A binder at this site had to cover a patch of aromatic and aliphatic side chains while also satisfying the charged loops and exposed backbone nearby. That called for nonpolar packing and polar pairing within one footprint. The target was a DUF2716 domain-containing protein from Streptomycetaceae, and the binder was an antibody Fv.

Target sequence: MGEPRRPEESPLFAPFAELVRVAHAEPLLRQLYPWTGMWELHFSRCTEIRHTWDIPYIGTLGDGRYCVEGPCRTSPRIAETDNAQAAVTIVIDHLPPHCGPAFIGNAEELAAYERAQDSR

Starting Fv: VH: EVQLVQSGAEVKKPGASVKVSCKASGYTFTDFYMHWVRQAPGQGLEWIGGIDLFMDTPYYRRKFQGRVTMTADTSTSTVYMELSSLRSEDTAVYYCAREGEGEPGQNKGLDYWGQGTLVTVSS VL: DVQVTQSPSSLSASVGDRVTITCRSSQSIDDDDGYNTLSWYLHKPGKAPQLLIYDISNRASGVPDRFSGSGSGTDFTLTISSLQPEDFATYYCLQDLDGLITFGQGTKVEIK

The two are predicted to dock like this:
Amino acid sequence: MGEPRRPEESPLFAPFAELVRVAHAEPLLRQLYPWTGMWELHFSRCTEIRHTWDIPYIGTLGDGRYCVEGPCRTSPRIAETDNAQAAVTIVIDHLPPHCGPAFIGNAEELAAYERAQDSR
Amino acid sequence: EVQLVQSGAEVKKPGASVKVSCKASGYTFTDFYMHWVRQAPGQGLEWIGGIDLFMDTPYYRRKFQGRVTMTADTSTSTVYMELSSLRSEDTAVYYCAREGEGEPGQNKGLDYWGQGTLVTVSS
Amino acid sequence: DVQVTQSPSSLSASVGDRVTITCRSSQSIDDDDGYNTLSWYLHKPGKAPQLLIYDISNRASGVPDRFSGSGSGTDFTLTISSLQPEDFATYYCLQDLDGLITFGQGTKVEIK
């Protein structure tokens, strides 16, 4: 028995809520900054806008399935999956090297910080 | 019919806070982002911040970070914007505006706006 | 932060004139590392702003076909092909980058 669907609720709501729950269970993703853009779940290596765009993101398809896109908008789609766990696993497998806890700041500040670390 | 109805005009002293409400109707409240925009006398439009109503996550223009708080009550389909430590330059008409998007990755701009709330900070 | 510069700041025109307003952004809309769009708004005193054009060139519902938008990269244009009495207003462009909103300074269109 599942929870009753609210009237006028988007058919994307339940699949997306499941995706968020599944992603939250993963320690490697919990250290990142999650953000959403209308039924897509993104992960940023920094906490402020502009966020980073170097991790694949997960969209919901209209039929309750998921797609793994990115990391850039023009990149070929990585996969379509029947369940949220499969999509999350693919994102984890595509995390960039040195992917650690989200940096407090924006993407430009993170890039400057990383350049300073590399020069040491 | 989509409607955004804001609370009435406010007169405040410097140093006080103001909380403006924006009640939404005619659509599924949590499907859309809500933004707050103001216009001071003789000035252009200025974005203050927005809130992702599905995630209940506000984000603010850096200029307002630390003085503004945006919250929502999904049971009443109402968004609130509270601005603290008011100054005379905060005198403005404050608008809520919905970011239109019906499909993933599609943005239709700020398609519906509240009627505006005048906040006057006495000098 | 993204900067959006709109020009001219004001102009005078007659009914029937063709009017062109430009908007330039410090962040290219063609970059593929963000959801990035540009829209245009009309604002009259005592009224809420009104969406005219979204996603560069799409007219919002109910907007007359004399309004058109175009552009790419960092440069965008709103055109009013034949100005009407109800078109005297202030016009704003807006860039929306992953929810980060930046308005242009506005262009006041006045009757000559």
């Amino acid at each position: 028995m599942g929870e009753p669907r609210r009237p006028e609720e988007s058919p994307l709501f339940a699949p997306f809520a499941e995706l968020v729950r599944v992603a939250h269970a993963e320690p490697l993703l919990r250290q990142l900054y999650p953000w959403t853009g209308m039924w897509e779940l993104h992960f940023s290596r920094c906490t402020e806008i502009r966020h980073t765009w170097d991790i694949p993101y997960i969209g919901t398809l209209g039929d309750g399935r998921y797609c793994v896109e990115g990391p850039c908008r023009t990149s070929p789609r990585i996969a379509e999956t029947d369940n949220a766990q499969a999509a999350v696993t693919i994102v984890i497998d595509h995390l960039p090297p040195h992917c650690g806890p989200a940096f407090i700041g924006n993407a430009e500040e993170l890039a400057a910080y990383e350049r300073a670390q590399d020069s040491r | 019919e989509v409607q955004l109805v804001q609370s009435g005009a406010e007169v405040k002293k410097p140093g006080a806070s103001v909380k403006v409400s924006c009640k939404a109707s005619g659509y599924t409240f949590t499907d859309f982002y809500m933004h707050w925009v103001r216009q001071a006398p003789g000035q252009g439009l200025e974005w203050i911040g927005g809130i992702d109503l599905f995630m209940d996550t506000p984000y603010y223009r850096r200029k307002f970070q630390g003085r503004v708080t945006m919250t929502a009550d999904t049971s009443t389909s109402t968004v609130y914007m509270e601005l603290s430590s008011l100054r005379s330059e905060d005198t403005a008409v404050y608008y809520c505006a919905r970011e239109g998007e019906g499909e993933p990755g599609q943005n239709k701009g700020l398609d519906y706006w509240g009627q505006g709330t005048l906040v006057t900070v006495s000098s | 932060d993204v900067q959006v510069t709109q020009s001219p700041s004001s102009l005078s025109a007659s009914v029937g004139d063709r009017v062109t307003i430009t908007c330039r952004s410090s962040q290219s809309i063609d970059d593929d590392d963000g959801y990035n769009t540009l829209s245009w708004y009309l604002h009259k005193p005592g009224k809420a702003p009104q969406l005219l054009i979204y996603d560069i060139s799409n007219r919002a519902s109910g907007v007359p076909d004399r309004f058109s938008g175009s552009g790419s990269g960092t440069d965008f244009t709103l055109t009013i092909s034949s100005l009407q009495p109800e078109d005297f207003a202030t016009y704003y462009c807006l860039q929306d980058l992953d929810g980060l909103i930046t308005f242009g300074q506005g262009t006041k269109v006045e009757i000559k």

Binder residues carry the prefix HC (heavy chain) or LC (light chain), numbered sequentially along each chain. All structures were predicted, and every effect reflects a model's assessment of the interface rather than a measurement. Each variant was compared with the parent sequence, the best design at that point.

## LC D32S

The CDR-L1 swap LC D32S ranked about level with the parent sequence and was not kept. The aspartate had lain against target C72 and T74, hydrogen bonding to T74 and pairing backbone to backbone with target R73. Serine held no stable contact. Instead, LC D33 took over target C72 and R73, giving up its bonds to target R50 and W53. This handover probably cushioned the loss.

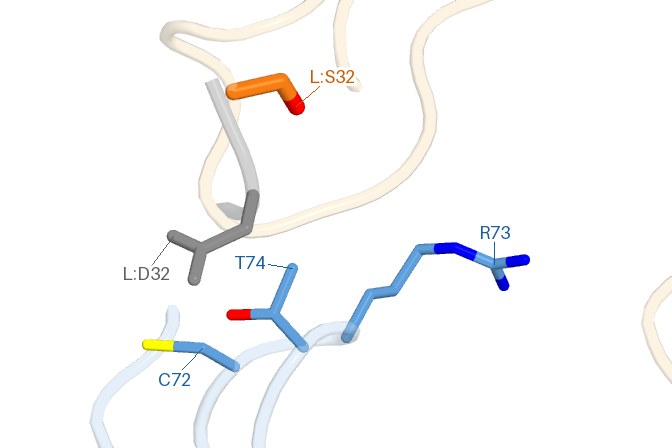
LC D32S beside target C72, R73 and T74, with the old side chain gray, the new one orange and target residues blue. Dashes in these pictures mark polar contacts in a single prediction; the discussion ignores those that don't recur across predictions.

## LC G34Q

With LC G34Q, in the same loop, predicted affinity fell sharply. The glycine backbone had hydrogen bonded to target R73, and the glutamine variant could not be placed reliably. Glycine needs little room and adopts backbone angles that other residues resist, so either property may have mattered. Glycine stayed.

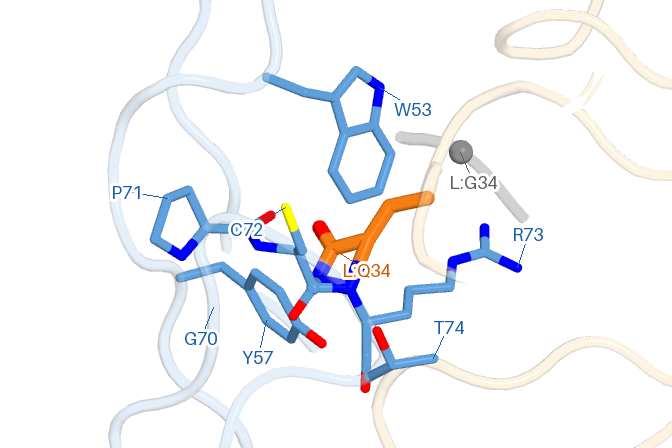
LC G34Q among target W53, Y57 and the stretch from G70 to T74.

## HC M55H

In CDR-H2, HC M55H ranked worse and was dropped. Methionine had rested against target V20 and T36, between a helix and a strand. The model gave no trustworthy arrangement for the variant, but a rigid, polar imidazole is plausibly a poor substitute for an aliphatic chain there.

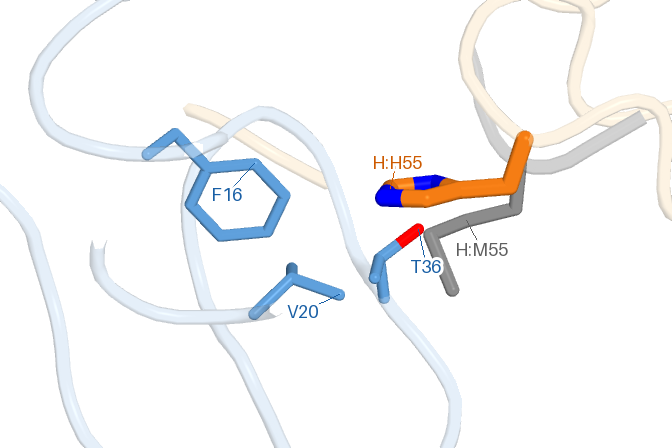
HC M55H laid onto the earlier design's pose, with target F16, V20 and T36.

## HC F54T

Next door, HC F54T left the Fv less likely to bind, by the model. Phenylalanine had nestled against F13, F16 and A17 on a target helix. With threonine the binding mode was uncertain, and a small, partly polar side chain presumably could not cover that greasy surface. The parent sequence kept its ring.

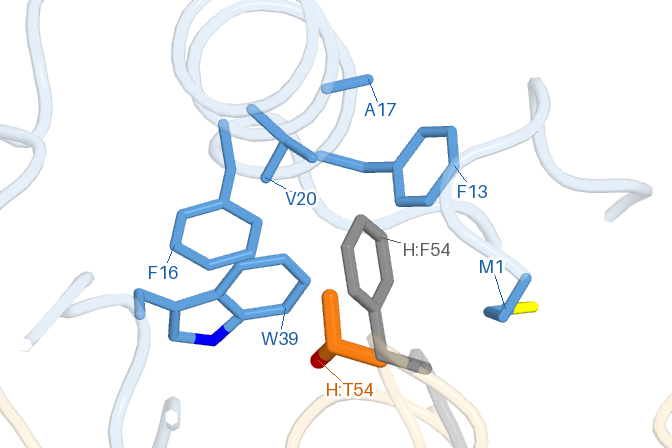
HC F54T with target residues including F13, F16, A17, V20 and W39.

## LC D32G

Removing a CDR-L1 side chain with LC D32G left predicted affinity essentially unchanged. Glycine lost the aspartate's hold on target C72, R73 and T74 and only grazed target R50, and the pose shifted. LC D33 again traded its bonds to target R50 and W53 for contact with C72. Meanwhile HC W47 met target I49, and the HC P58 backbone bonded to target Y33. Gains and losses apparently balanced, and the swap was not taken forward.

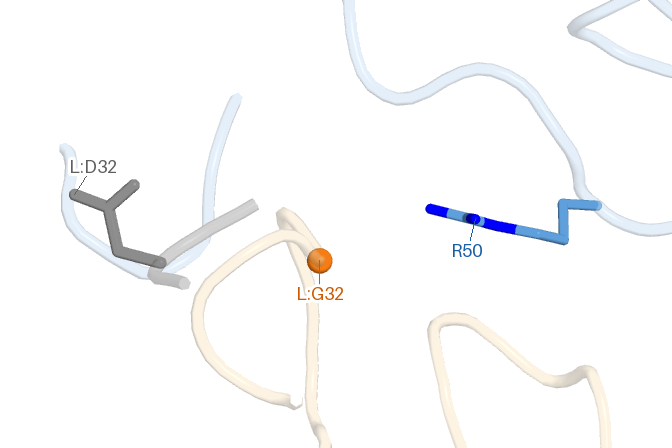
LC D32G near target R50, with the old binder laid onto the new pose.

## LC L100P

The CDR-L3 variant LC L100P ranked worse, so leucine remained. It had made a nonpolar contact with target I49, and no dependable pose emerged with proline. Proline has less reach and restricts the backbone, so the cost could have come from packing or from loop shape.

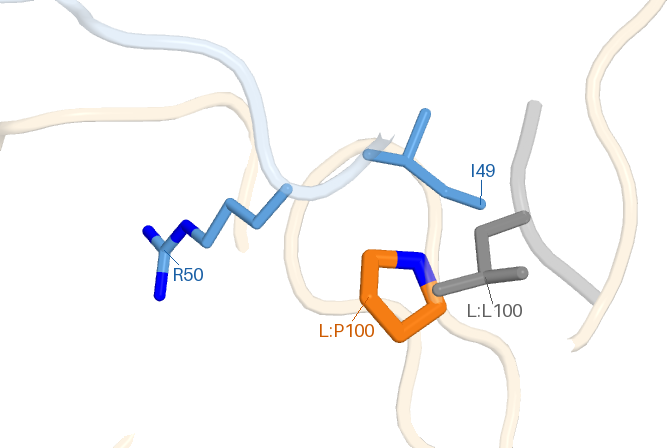
LC L100P next to target I49 and R50.

## HC E101Y

HC E101Y, in CDR-H3, lowered predicted affinity and was set aside. Glutamate had leaned on target M38. Aromatic rings often pair well with methionine, but this variant's placement was too uncertain to interpret, and the contacts did not explain the decline.

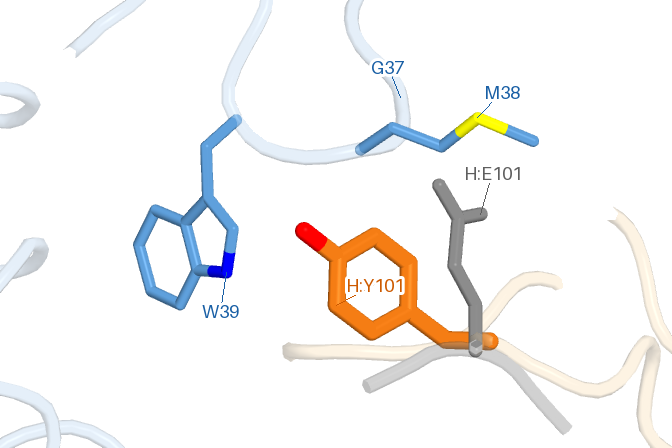
HC E101Y with target G37, M38 and W39.

## HC D31Y

In CDR-H1, HC D31Y ranked far better and became the parent sequence. Aspartate had touched only target W39, whereas tyrosine lay against both W39 and F13. A ring probably suited these aromatic neighbours better than a carboxylate, which is costly to strip of water. Contacts also appeared further away: HC W47 with target I49, LC L100 with target R50, and a hydrogen bond from the HC P58 backbone to target Y33.

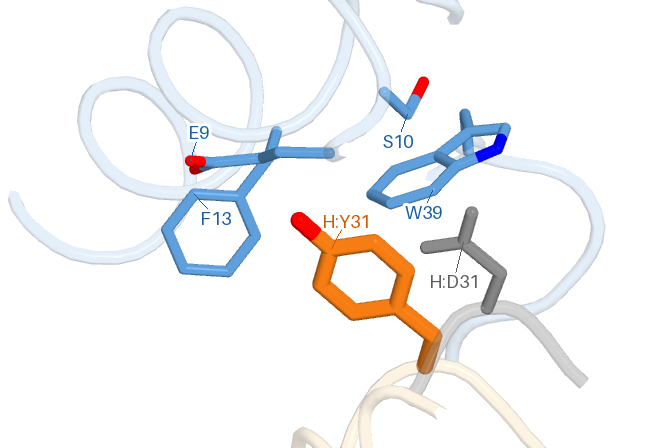
HC D31Y with target E9, S10, F13 and W39.

## HC F54Y

Adding a hydroxyl in CDR-H2 with HC F54Y made the Fv far less likely to bind, by the model. In the parent sequence, phenylalanine reached target F13, F16, A17 and V20. Tyrosine held the aromatic partners but lost A17 and V20. Across the interface, LC D98 replaced LC D33 in the salt bridge to target R50, LC D33 lost its bond to target W53, and the LC D31 backbone gained one to target R73.

The patch seemed to have no place for a polar tip. Together with the threonine result, this suggested a need for a large, wholly nonpolar side chain, and phenylalanine was retained.

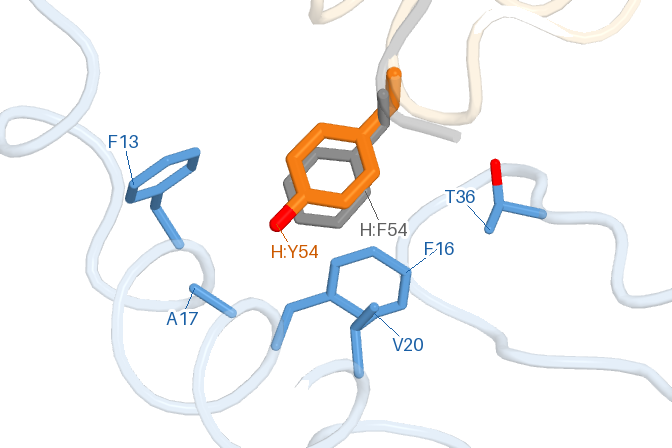
HC F54Y with target F13, F16, A17, V20 and T36.

## HC M55L

With the CDR-H2 swap HC M55L, predicted affinity rose, and leucine joined HC Y31 in the parent sequence. Methionine had touched target V20, P34 and T36. Leucine let go of V20 and settled along the target strand at P34, W35 and T36. Being nonpolar, unlike histidine, and less flexible than methionine, it may have fitted that strand more snugly. LC D32 also gained hydrogen bonds to the backbone of target R73 and T74, so the benefit need not have been wholly local.

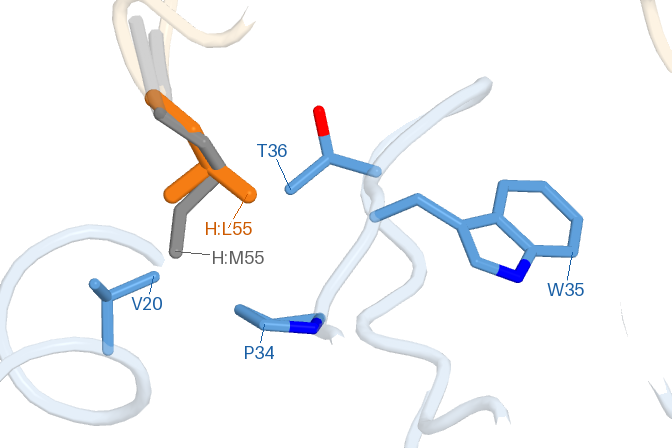
HC M55L with target V20, P34, W35 and T36.

## HC Y31R

Back in CDR-H1, HC Y31R ranked worse and was discarded. By now the tyrosine lay against target S10, F13 and W39 and hydrogen bonded to the S10 backbone. Arginine kept only W39, and the new LC D32 bonds to the target backbone also vanished. Both charged residues seen at this position missed target F13, which pointed to the ring as the useful feature.

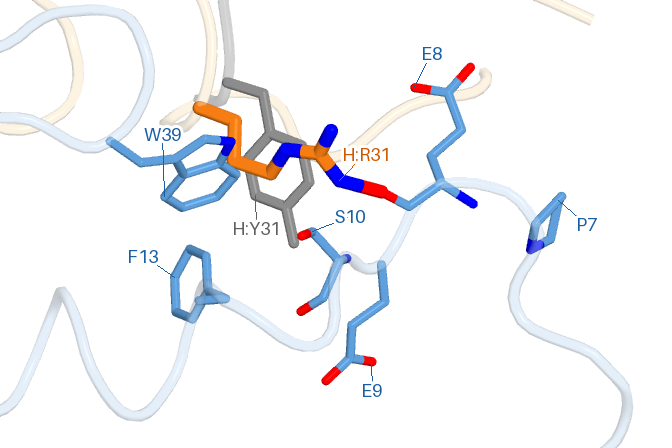
HC Y31R with target P7 through S10, F13 and W39.

## HC G105V

HC G105V, in CDR-H3, made no appreciable difference to the ranking and was not adopted. Valine, like glycine, merely brushed target M38, suggesting a position at the rim of the interface. LC D32 lost its added bonds to the backbone of target R73 and T74 without evident cost.

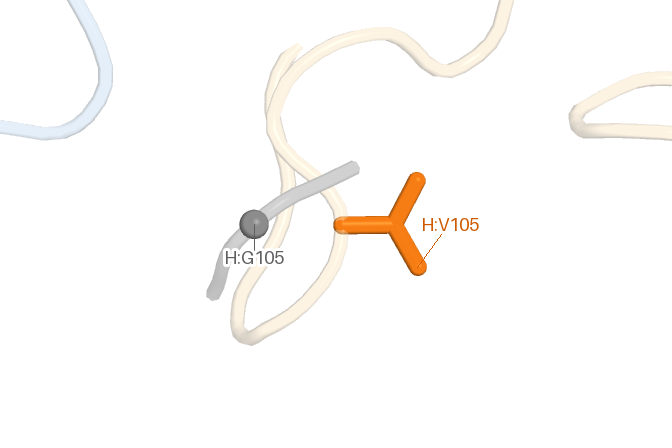
HC G105V with the old binder laid onto the new pose and no target residue close enough to draw.

## LC D32G revisited

Made on the parent sequence carrying HC D31Y + M55L, LC D32G ranked worse. Here the aspartate lay along target C72, R73 and T74, with a richer set of hydrogen bonds than at the start. Glycine made no lasting contact, and LC D33 lost its salt bridge to target R50 and its backbone bond to target W53. A new contact between HC N107 and target M38 evidently did not compensate.

The same swap had been neutral earlier. Perhaps there was now more to lose, and the HC W47 and HC P58 contacts gained on that occasion were already in place. Aspartate stayed.

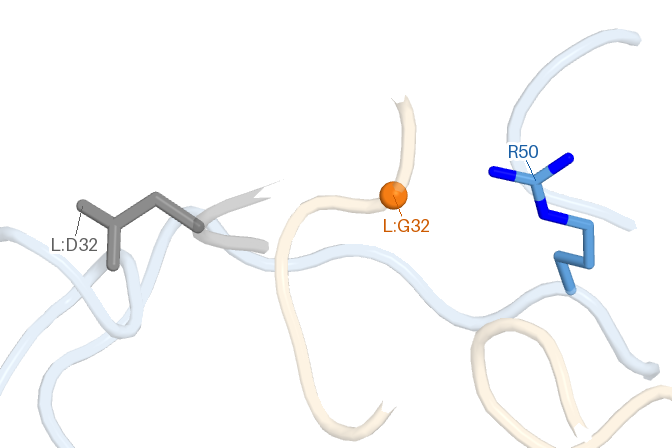
LC D32G and target R50, with the old binder laid onto the new pose.

## HC G105I

Under the CDR-H3 swap HC G105I, predicted affinity held steady, and the parent sequence stood. Isoleucine only skimmed target M38, as glycine had. HC Q106 picked up contact with that methionine, while LC D32 lost a bond to the target R73 backbone and LC D33 lost its salt bridge to target R50. As with valine, the extra bulk seemed to find little to bury.

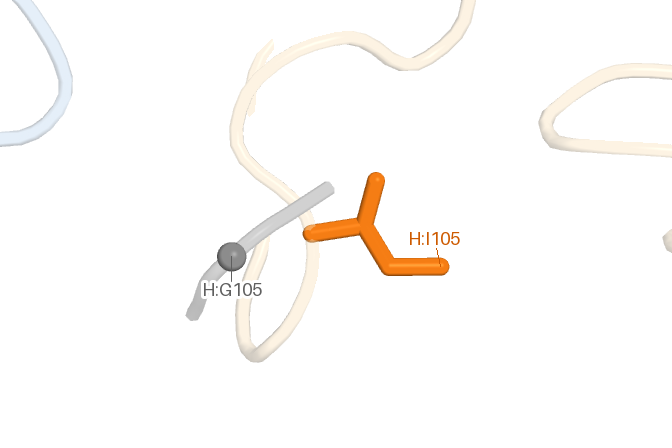
HC G105I with the old binder laid onto the new pose and no target residue near enough to show.

## The resulting design

The best design carried HC D31Y + M55L. It ranked far better than the start, and its interface was predicted with confidence.

Final Fv: VH: EVQLVQSGAEVKKPGASVKVSCKASGYTFTYFYMHWVRQAPGQGLEWIGGIDLFLDTPYYRRKFQGRVTMTADTSTSTVYMELSSLRSEDTAVYYCAREGEGEPGQNKGLDYWGQGTLVTVSS VL: DVQVTQSPSSLSASVGDRVTITCRSSQSIDDDDGYNTLSWYLHKPGKAPQLLIYDISNRASGVPDRFSGSGSGTDFTLTISSLQPEDFATYYCLQDLDGLITFGQGTKVEIK

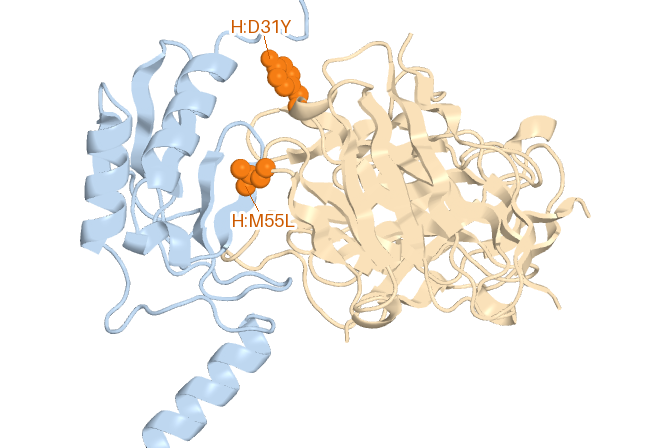
The whole final complex, with the target pale blue, the binder pale orange and the side chains of HC D31Y + M55L as orange spheres.

## What the predictions favored

On the heavy chain, the predictions favored closely fitted, uncharged side chains: tyrosine at HC 31 against target F13 and W39, phenylalanine at HC 54 on the helix, and leucine at HC 55 along the strand. Around them, HC Y33 and HC D52 hydrogen bonded to target T36, and HC R62 paired with target E48 and E109, although these were never varied.

On the light chain, they favored leucine at LC 100 against target I49 and a CDR-L1 that kept glycine at LC 34. Aspartate at LC 32 engaged target C72 through T74 and mattered once the heavy chain had improved, while its neighbour LC D33 paired with target R50.

Extra bulk at HC 105 brought no predicted gain. By the model, the choices to avoid were charge at HC 31, threonine or tyrosine at HC 54, histidine at HC 55, tyrosine at HC 101, glutamine at LC 34 and proline at LC 100.